# Reshaping a nanobody against rubrerythrin

The target is rubrerythrin from Clostridia: MDSNNMMNTRDCLQRAWNNSMELVRDFEMYSKNIDDSKVSSTFKKMAEEQGMMAHNLRELFNQYDSQQK

The starting nanobody, numbered sequentially along its chain, is: QVQLVESGGGLVQAGDSLTLSCAASGRTSSIYTMGWFRQHPGKEREFVASIRLSDGSTYYADSVKGRFTISRDDVKNMVYLQMNSLKPEDTAVYYCAAILDDILILPPSLMDYWGQGTQVTVSS

Predicted structure:
Amino acid sequence: MDSNNMMNTRDCLQRAWNNSMELVRDFEMYSKNIDDSKVSSTFKKMAEEQGMMAHNLRELFNQYDSQQK
Amino acid sequence: QVQLVESGGGLVQAGDSLTLSCAASGRTSSIYTMGWFRQHPGKEREFVASIRLSDGSTYYADSVKGRFTISRDDVKNMVYLQMNSLKPEDTAVYYCAAILDDILILPPSLMDYWGQGTQVTVSS
């Protein structure tokens, strides 16, 4: 955790992206390891949704970085 | 950029086996995960299998689990799909795909690169 109370846009995007990817990995692991088919399939859907969010954050971070002047 | 080229498709009989290959070339160092999708006539592409290149983790669609195996050769930049116990329902154009995110469960809308596809036809 940063000791700074204010984060710039780049740090917000990077932190959100990192946190989202942690959830993707967790949901993927839960989907693979849980025997209950309803719970497993729910985590599969959550992994897909979280992966879409992580991808959007990566693209936004890359767009922000590429617009530096 | 990355180019993906599939090979190994063809006509086989139900119960046969077939191996598809996907060669990746270009700036492949940015690829985290590769996978296979298929498209049945008149349908949207559906996920088949994926492999995370960093650790070799794999994921399979329920319809192919136990029959299909995805694998890789990092030296040759190749990904393979071993298809066993083929059924007429497996008839489709098979696409290799790659993504720049470290994601194993792949929605098709997120794929950064697609191959041209290879036809697999399984006759009864």

Every structure and binding outcome here is predicted by computation, and none is measured.

## CDR1 and the middle of CDR3

The first variant carries Y32K in the binder's CDR1, and it ranks higher than the start, becoming the incumbent, the best design so far and the base for further mutations. Neither tyrosine nor lysine holds a steady contact with the target here. Elsewhere, binder Leu104 settles against target Glu28, while binder Pro107 leaves target Glu48. These shifts offer no clear explanation for the gain.

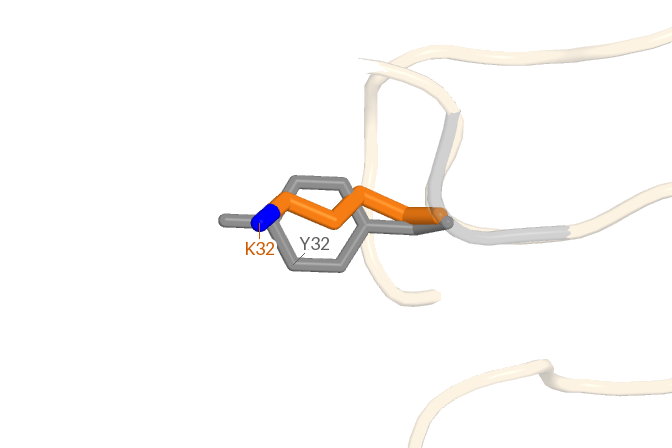
Y32K is shown with the old side chain gray and the new one orange, with no target residue (blue in these close-ups) near enough to draw. Throughout, dashed lines are the polar contacts of just the one model drawn; only those that persist from model to model count as bonds in the text.

With I103R in CDR3, computed binding goes down sharply, and the incumbent stays. Binder Ile103 lies against target Gly51, where the lack of a side chain leaves room on the helix for a nonpolar group. The arginine variant cannot be placed reliably on the target, perhaps because a long, charged side chain is costly to bury there.

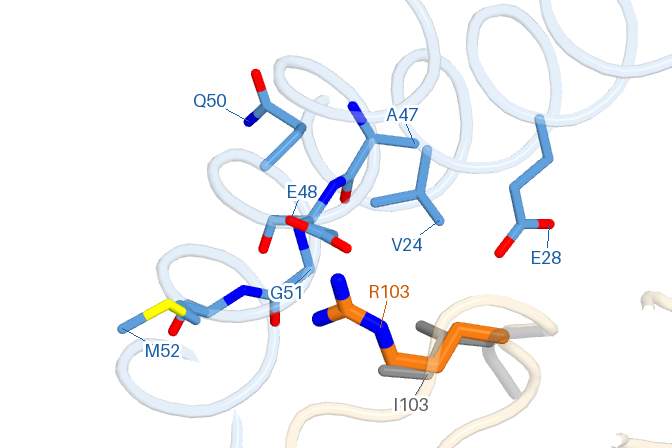
I103R is laid onto the incumbent's pose, near target Val24, Glu28, Glu48 and Gly51.

## Around the target's Arg25, Glu28 and Arg58

R52Y, in CDR2, ranks far lower and is dropped. Binder Arg52 forms a salt bridge with target Glu28, despite sitting near the target's positive Arg25. Tyrosine would relieve that repulsion but give up the bridge, and no convincing complex emerges. The charge pair seems to matter more.

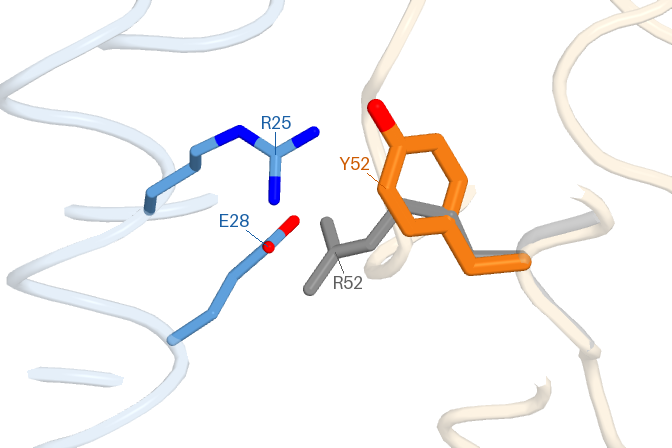
R52Y is overlaid on the incumbent's pose beside target Arg25 and Glu28.

The CDR3 pair D101Y+I105V sends computed binding far down, so neither mutation is kept. In the incumbent, Asp101 hydrogen bonds to target His55 and forms a salt bridge with target Arg58. Binder Ile105 rests against target Glu28, Lys44 and Glu48, with a backbone hydrogen bond to Glu28. The variant has no dependable pose. Losing the charge or shortening the nonpolar side chain could each be responsible.

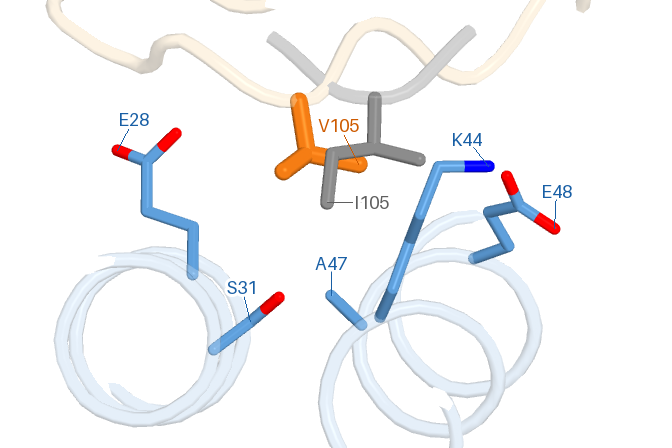
The I105V half of the pair is shown with target Glu28, Ser31, Lys44, Ala47 and Glu48.

S54D, in CDR2, ranks lower than the incumbent and is set aside. Binder Ser54 only grazes target Arg25, whereas aspartate forms a salt bridge with it. The new contact looks favorable and does not explain the loss. One possibility is that the bridge fails to repay the cost of pulling water away from two charged groups.

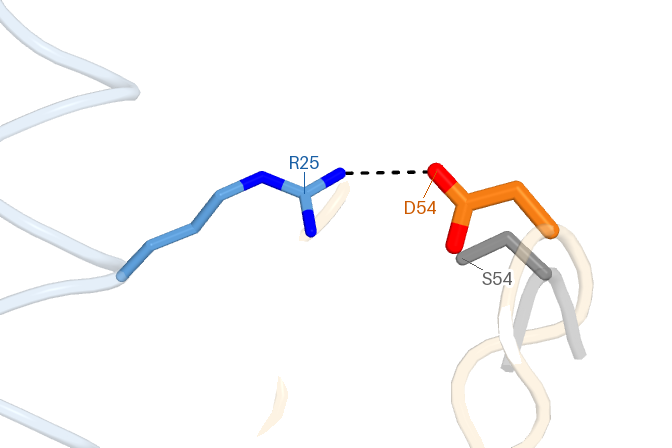
S54D is shown next to target Arg25.

## CDR2 and the target's Ser31 and Lys32

With T58W in CDR2, computed binding goes up, and this variant becomes the incumbent. Binder Thr58 makes a backbone hydrogen bond to target Lys32. Tryptophan keeps that bond and also leans against the lysine, whose long hydrocarbon stem is a plausible partner for a broad aromatic ring. Next door, binder Tyr59 gains contact with target Ser31, although binder Ile105 loses its backbone hydrogen bond to target Glu28.

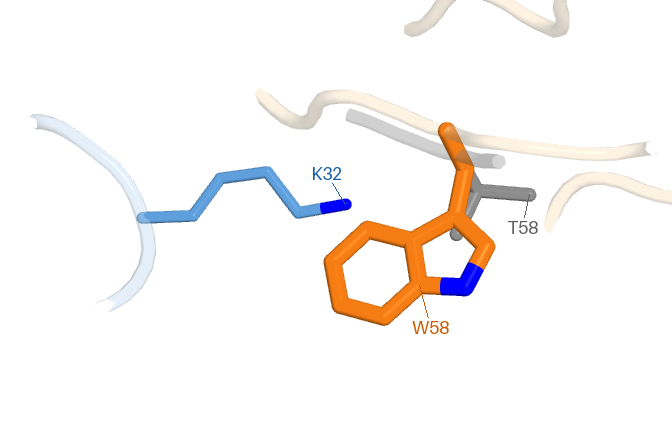
T58W is shown with target Lys32.

Y59R, one position along, ranks far lower and is discarded. Binder Tyr59 hydrogen bonds to target Ser31 and nestles against Ser31, Lys32 and Lys44. Arginine retains the hydrogen bond but packs only against Lys44, bringing two positive charges together. That repulsion and the missing ring probably outweigh the new contacts that binder Leu100 and Asp112 make with target Arg58.

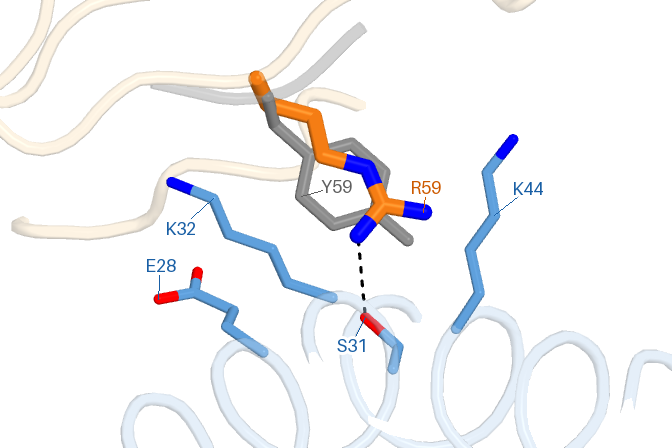
Y59R is shown among target Glu28, Ser31, Lys32 and Lys44.

Y59F leaves computed binding about level, and the incumbent keeps its tyrosine. Phenylalanine still touches target Lys44 but gives up Ser31 and Lys32, and binder Asp101 stops packing against target Arg58. Since removing the hydroxyl and its hydrogen bond costs so little, the ring itself appears to be the useful part.

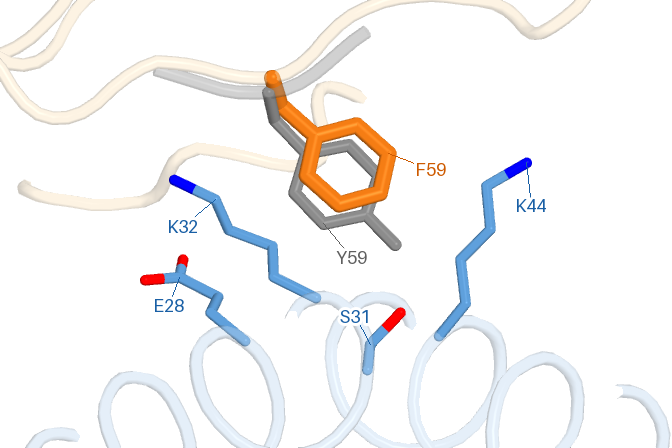
Y59F is shown with target Glu28, Ser31, Lys32 and Lys44.

## CDR3 along the target's helices

Computed binding goes down steeply with I103D, which is not kept. In the current incumbent, Ile103 covers a nonpolar patch formed by target Met21, Val24 and Gly51. Aspartate yields no trustworthy pose. Both charges have now failed at this position, suggesting that the patch needs a hydrophobic partner.

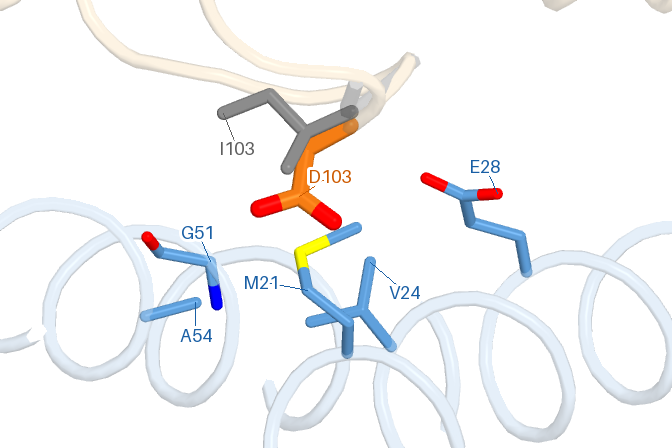
I103D is superimposed on the incumbent's pose, near target Met21, Val24 and Gly51.

P107R ranks lower, so proline stays. Binder Pro107 sits against target Met52, and arginine preserves that contact while adding a salt bridge to target Glu48. Binder Ile105 regains its backbone bond to target Glu28, and binder Asp112 pairs with target Arg58. However, binder Tyr59 loses packing against target Ser31 and Lys32, as does binder Asp101 against target His55. The added polar contacts may come at the expense of fit elsewhere.

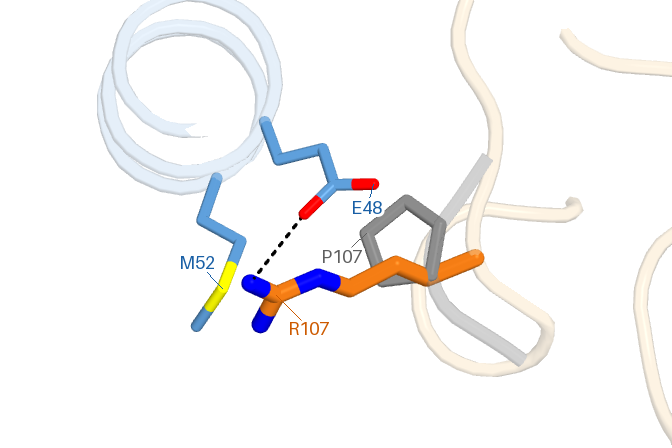
P107R is shown beside target Glu48 and Met52.

The CDR3 mutation L110V ranks far below the incumbent and is rejected. Leucine and valine both touch target Met52 and His55, so the local contacts alone do not explain the drop. Binder Asp112 gains its bridge to target Arg58, while packing is lost between binder Tyr59 and target Ser31 and between binder Asp101 and target His55. Possibly the shorter valine reaches its partners only by shifting the binder.

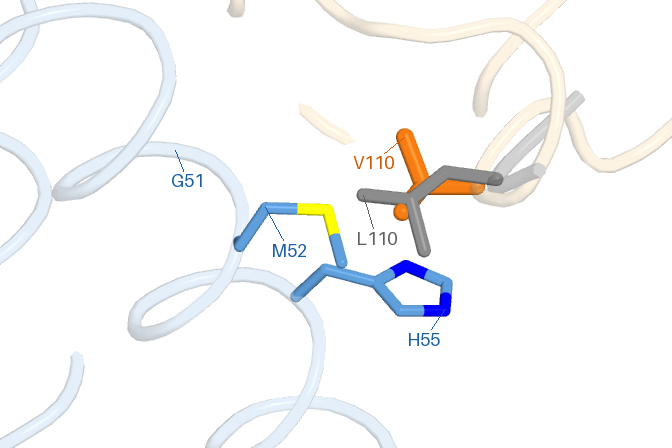
L110V is shown with target Gly51, Met52 and His55.

With D102Y+I105Y, computed binding goes a long way down, and the incumbent holds. Binder Asp102 merely brushes target Met21, while binder Ile105 fits among target Glu28, Lys44 and Glu48. The variant finds no reliable placement. Tyrosine may be too bulky for the space at 105, but the two mutations cannot be judged separately.

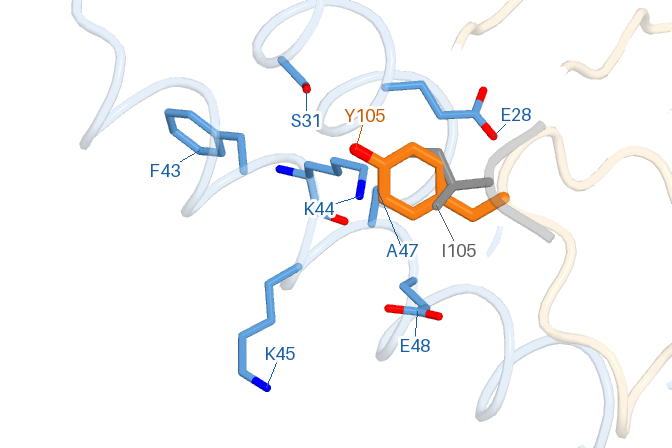
I105Y is laid onto the incumbent's pose, near target Glu28, Lys44, Ala47 and Glu48.

P107H lowers computed binding and is not carried forward. Histidine loses proline's contact with target Met52 and finds no lasting replacement. As with arginine, binder Ile105 and Asp112 gain polar contacts while packing suffers, this time between binder Tyr59 and target Ser31 and between binder Leu104 and target Glu28. Polar side chains seem a poor match for this spot.

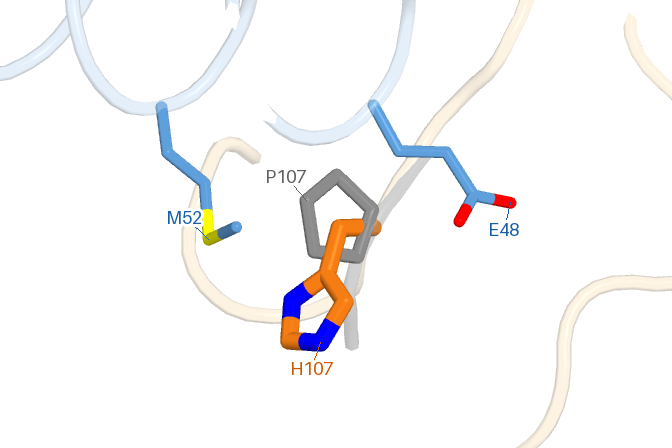
P107H is shown with target Glu48 and Met52.

L100F+I103L, both in CDR3, ranks far lower, leaving the incumbent unchanged. Binder Leu100 has only a glancing contact with target Arg58, and binder Ile103 occupies the nonpolar patch. Although both replacements are hydrophobic, no credible complex is predicted. Shape may therefore matter as well as greasiness, though either mutation could be at fault.

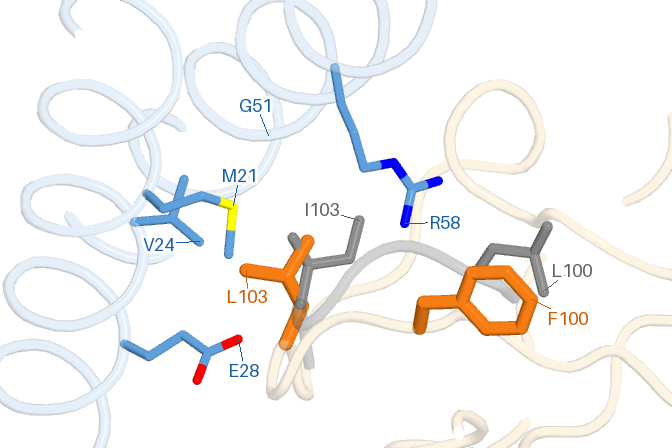
L100F+I103L is shown with target Met21, Val24, Glu28, Gly51 and Arg58.

I103F+P107I ranks higher, and both mutations pass into the new incumbent. Binder Phe103 keeps isoleucine's contacts with target Met21, Val24 and Gly51 and extends to Ala54 and His55. Binder Ile107 holds on to target Met52 and also lies against Glu48. Meanwhile, binder Ile105 recovers its backbone bond to target Glu28, and binder Tyr59 parts from target Lys44. Broader nonpolar coverage is a likely reason for the gain, but neither mutation can claim it alone.

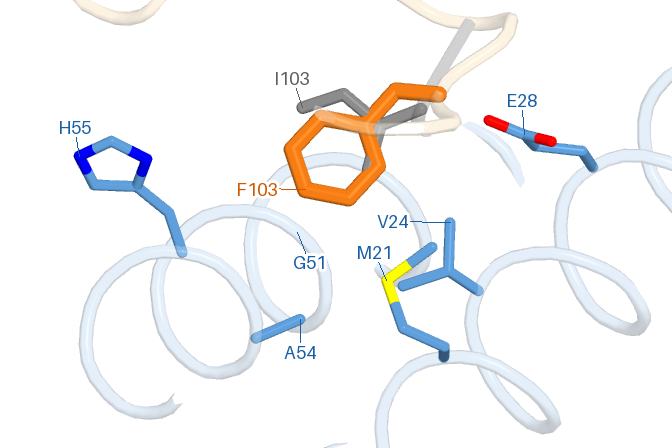
The I103F half of the pair is shown with target Met21, Val24, Gly51, Ala54 and His55.

## Across CDR2 and CDR3

D102M, in CDR3, takes computed binding far down and is dropped. Binder Asp102 only skims target Met21, and methionine makes similarly faint contact with target Arg25 and Glu28. The larger changes lie elsewhere: binder Asp101 loses its hydrogen bond and packing with target His55, and binder Tyr59 leaves target Lys32, although binder Asp112 bridges to target Arg58. Aspartate may help by shaping the loop.

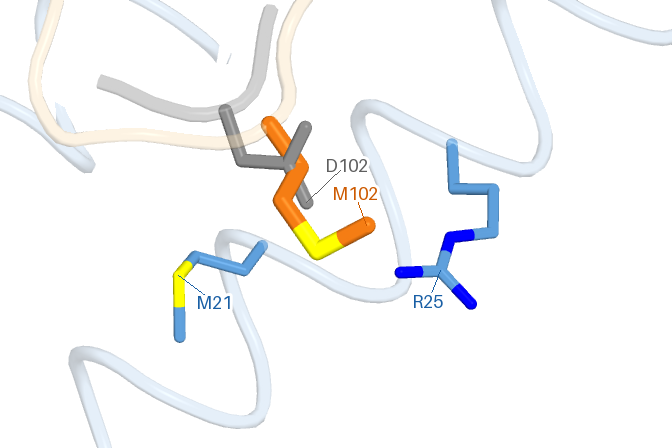
D102M is shown near target Met21 and Arg25.

Y59H, in CDR2, ranks far lower, so tyrosine remains. In this incumbent, Tyr59 hydrogen bonds to target Ser31 and rests on target Lys32, whereas the histidine variant has no well-defined pose. Given that phenylalanine was tolerated earlier, histidine's ring may be too small or too polar.

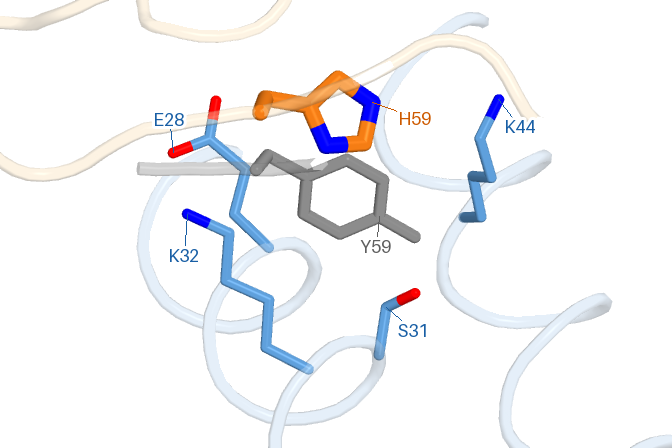
Y59H is shown among target Glu28, Ser31, Lys32 and Lys44.

With W58T+F103L, computed binding goes down heavily, and the incumbent stands. The pair removes the binder's tryptophan ring from target Lys32 and its phenylalanine ring from the patch around target Gly51, and the prediction no longer settles on a complex. Threonine was workable in earlier designs, and both variants with Leu103 fare badly. That casts suspicion on leucine, though it is never tested alone.

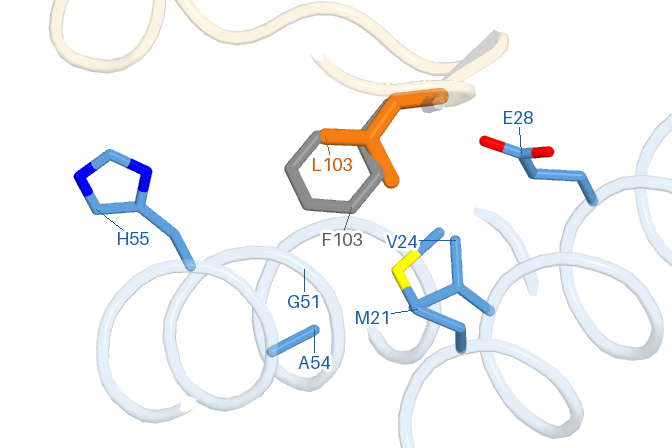
F103L is overlaid on the incumbent's pose, near target Met21, Val24, Gly51, Ala54 and His55.

## The whole interface

The best design carries Y32K+T58W+I103F+P107I. It ranks far higher than the start, and its interface is predicted with moderate confidence.

Its sequence is: QVQLVESGGGLVQAGDSLTLSCAASGRTSSIKTMGWFRQHPGKEREFVASIRLSDGSWYYADSVKGRFTISRDDVKNMVYLQMNSLKPEDTAVYYCAAILDDFLILIPSLMDYWGQGTQVTVSS

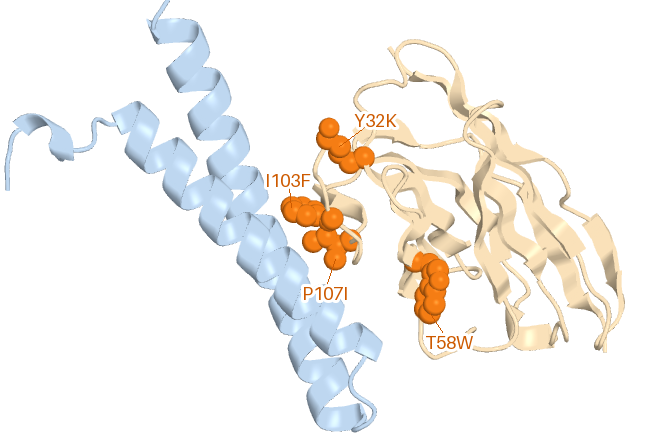
The final complex is shown with the target pale blue, the binder pale orange and the side chains that differ from the start as orange spheres.

The predictions favor a binder that lays hydrophobic CDR3 side chains across the target's helices. Binder Phe103 covers the patch around target Met21, Val24 and Gly51, and binder Ile105 fits among target Glu28, Lys44, Ala47 and Glu48. Binder Ile107 and Leu110 both meet target Met52, with leucine much preferred to valine at 110. In CDR2, the favored side chains are aromatic: tryptophan at 58 against target Lys32, and tyrosine or phenylalanine at 59.

Polar contacts frame this packing. Target Glu28 takes a salt bridge from binder Arg52 and backbone hydrogen bonds from binder Leu104 and Ile105, while binder Asp101 engages target His55 and Arg58. Binder Asp102 appears worth keeping despite its minimal contact.

On the binder, the predictions disfavor charge at 103, arginine or histidine at 59 and 107, and aspartate at 54. The mutations that form new salt bridges at 54 and 107 both rank lower, so the more promising route to predicted binding is to extend nonpolar packing while preserving the polar contacts of Arg52 and Asp101.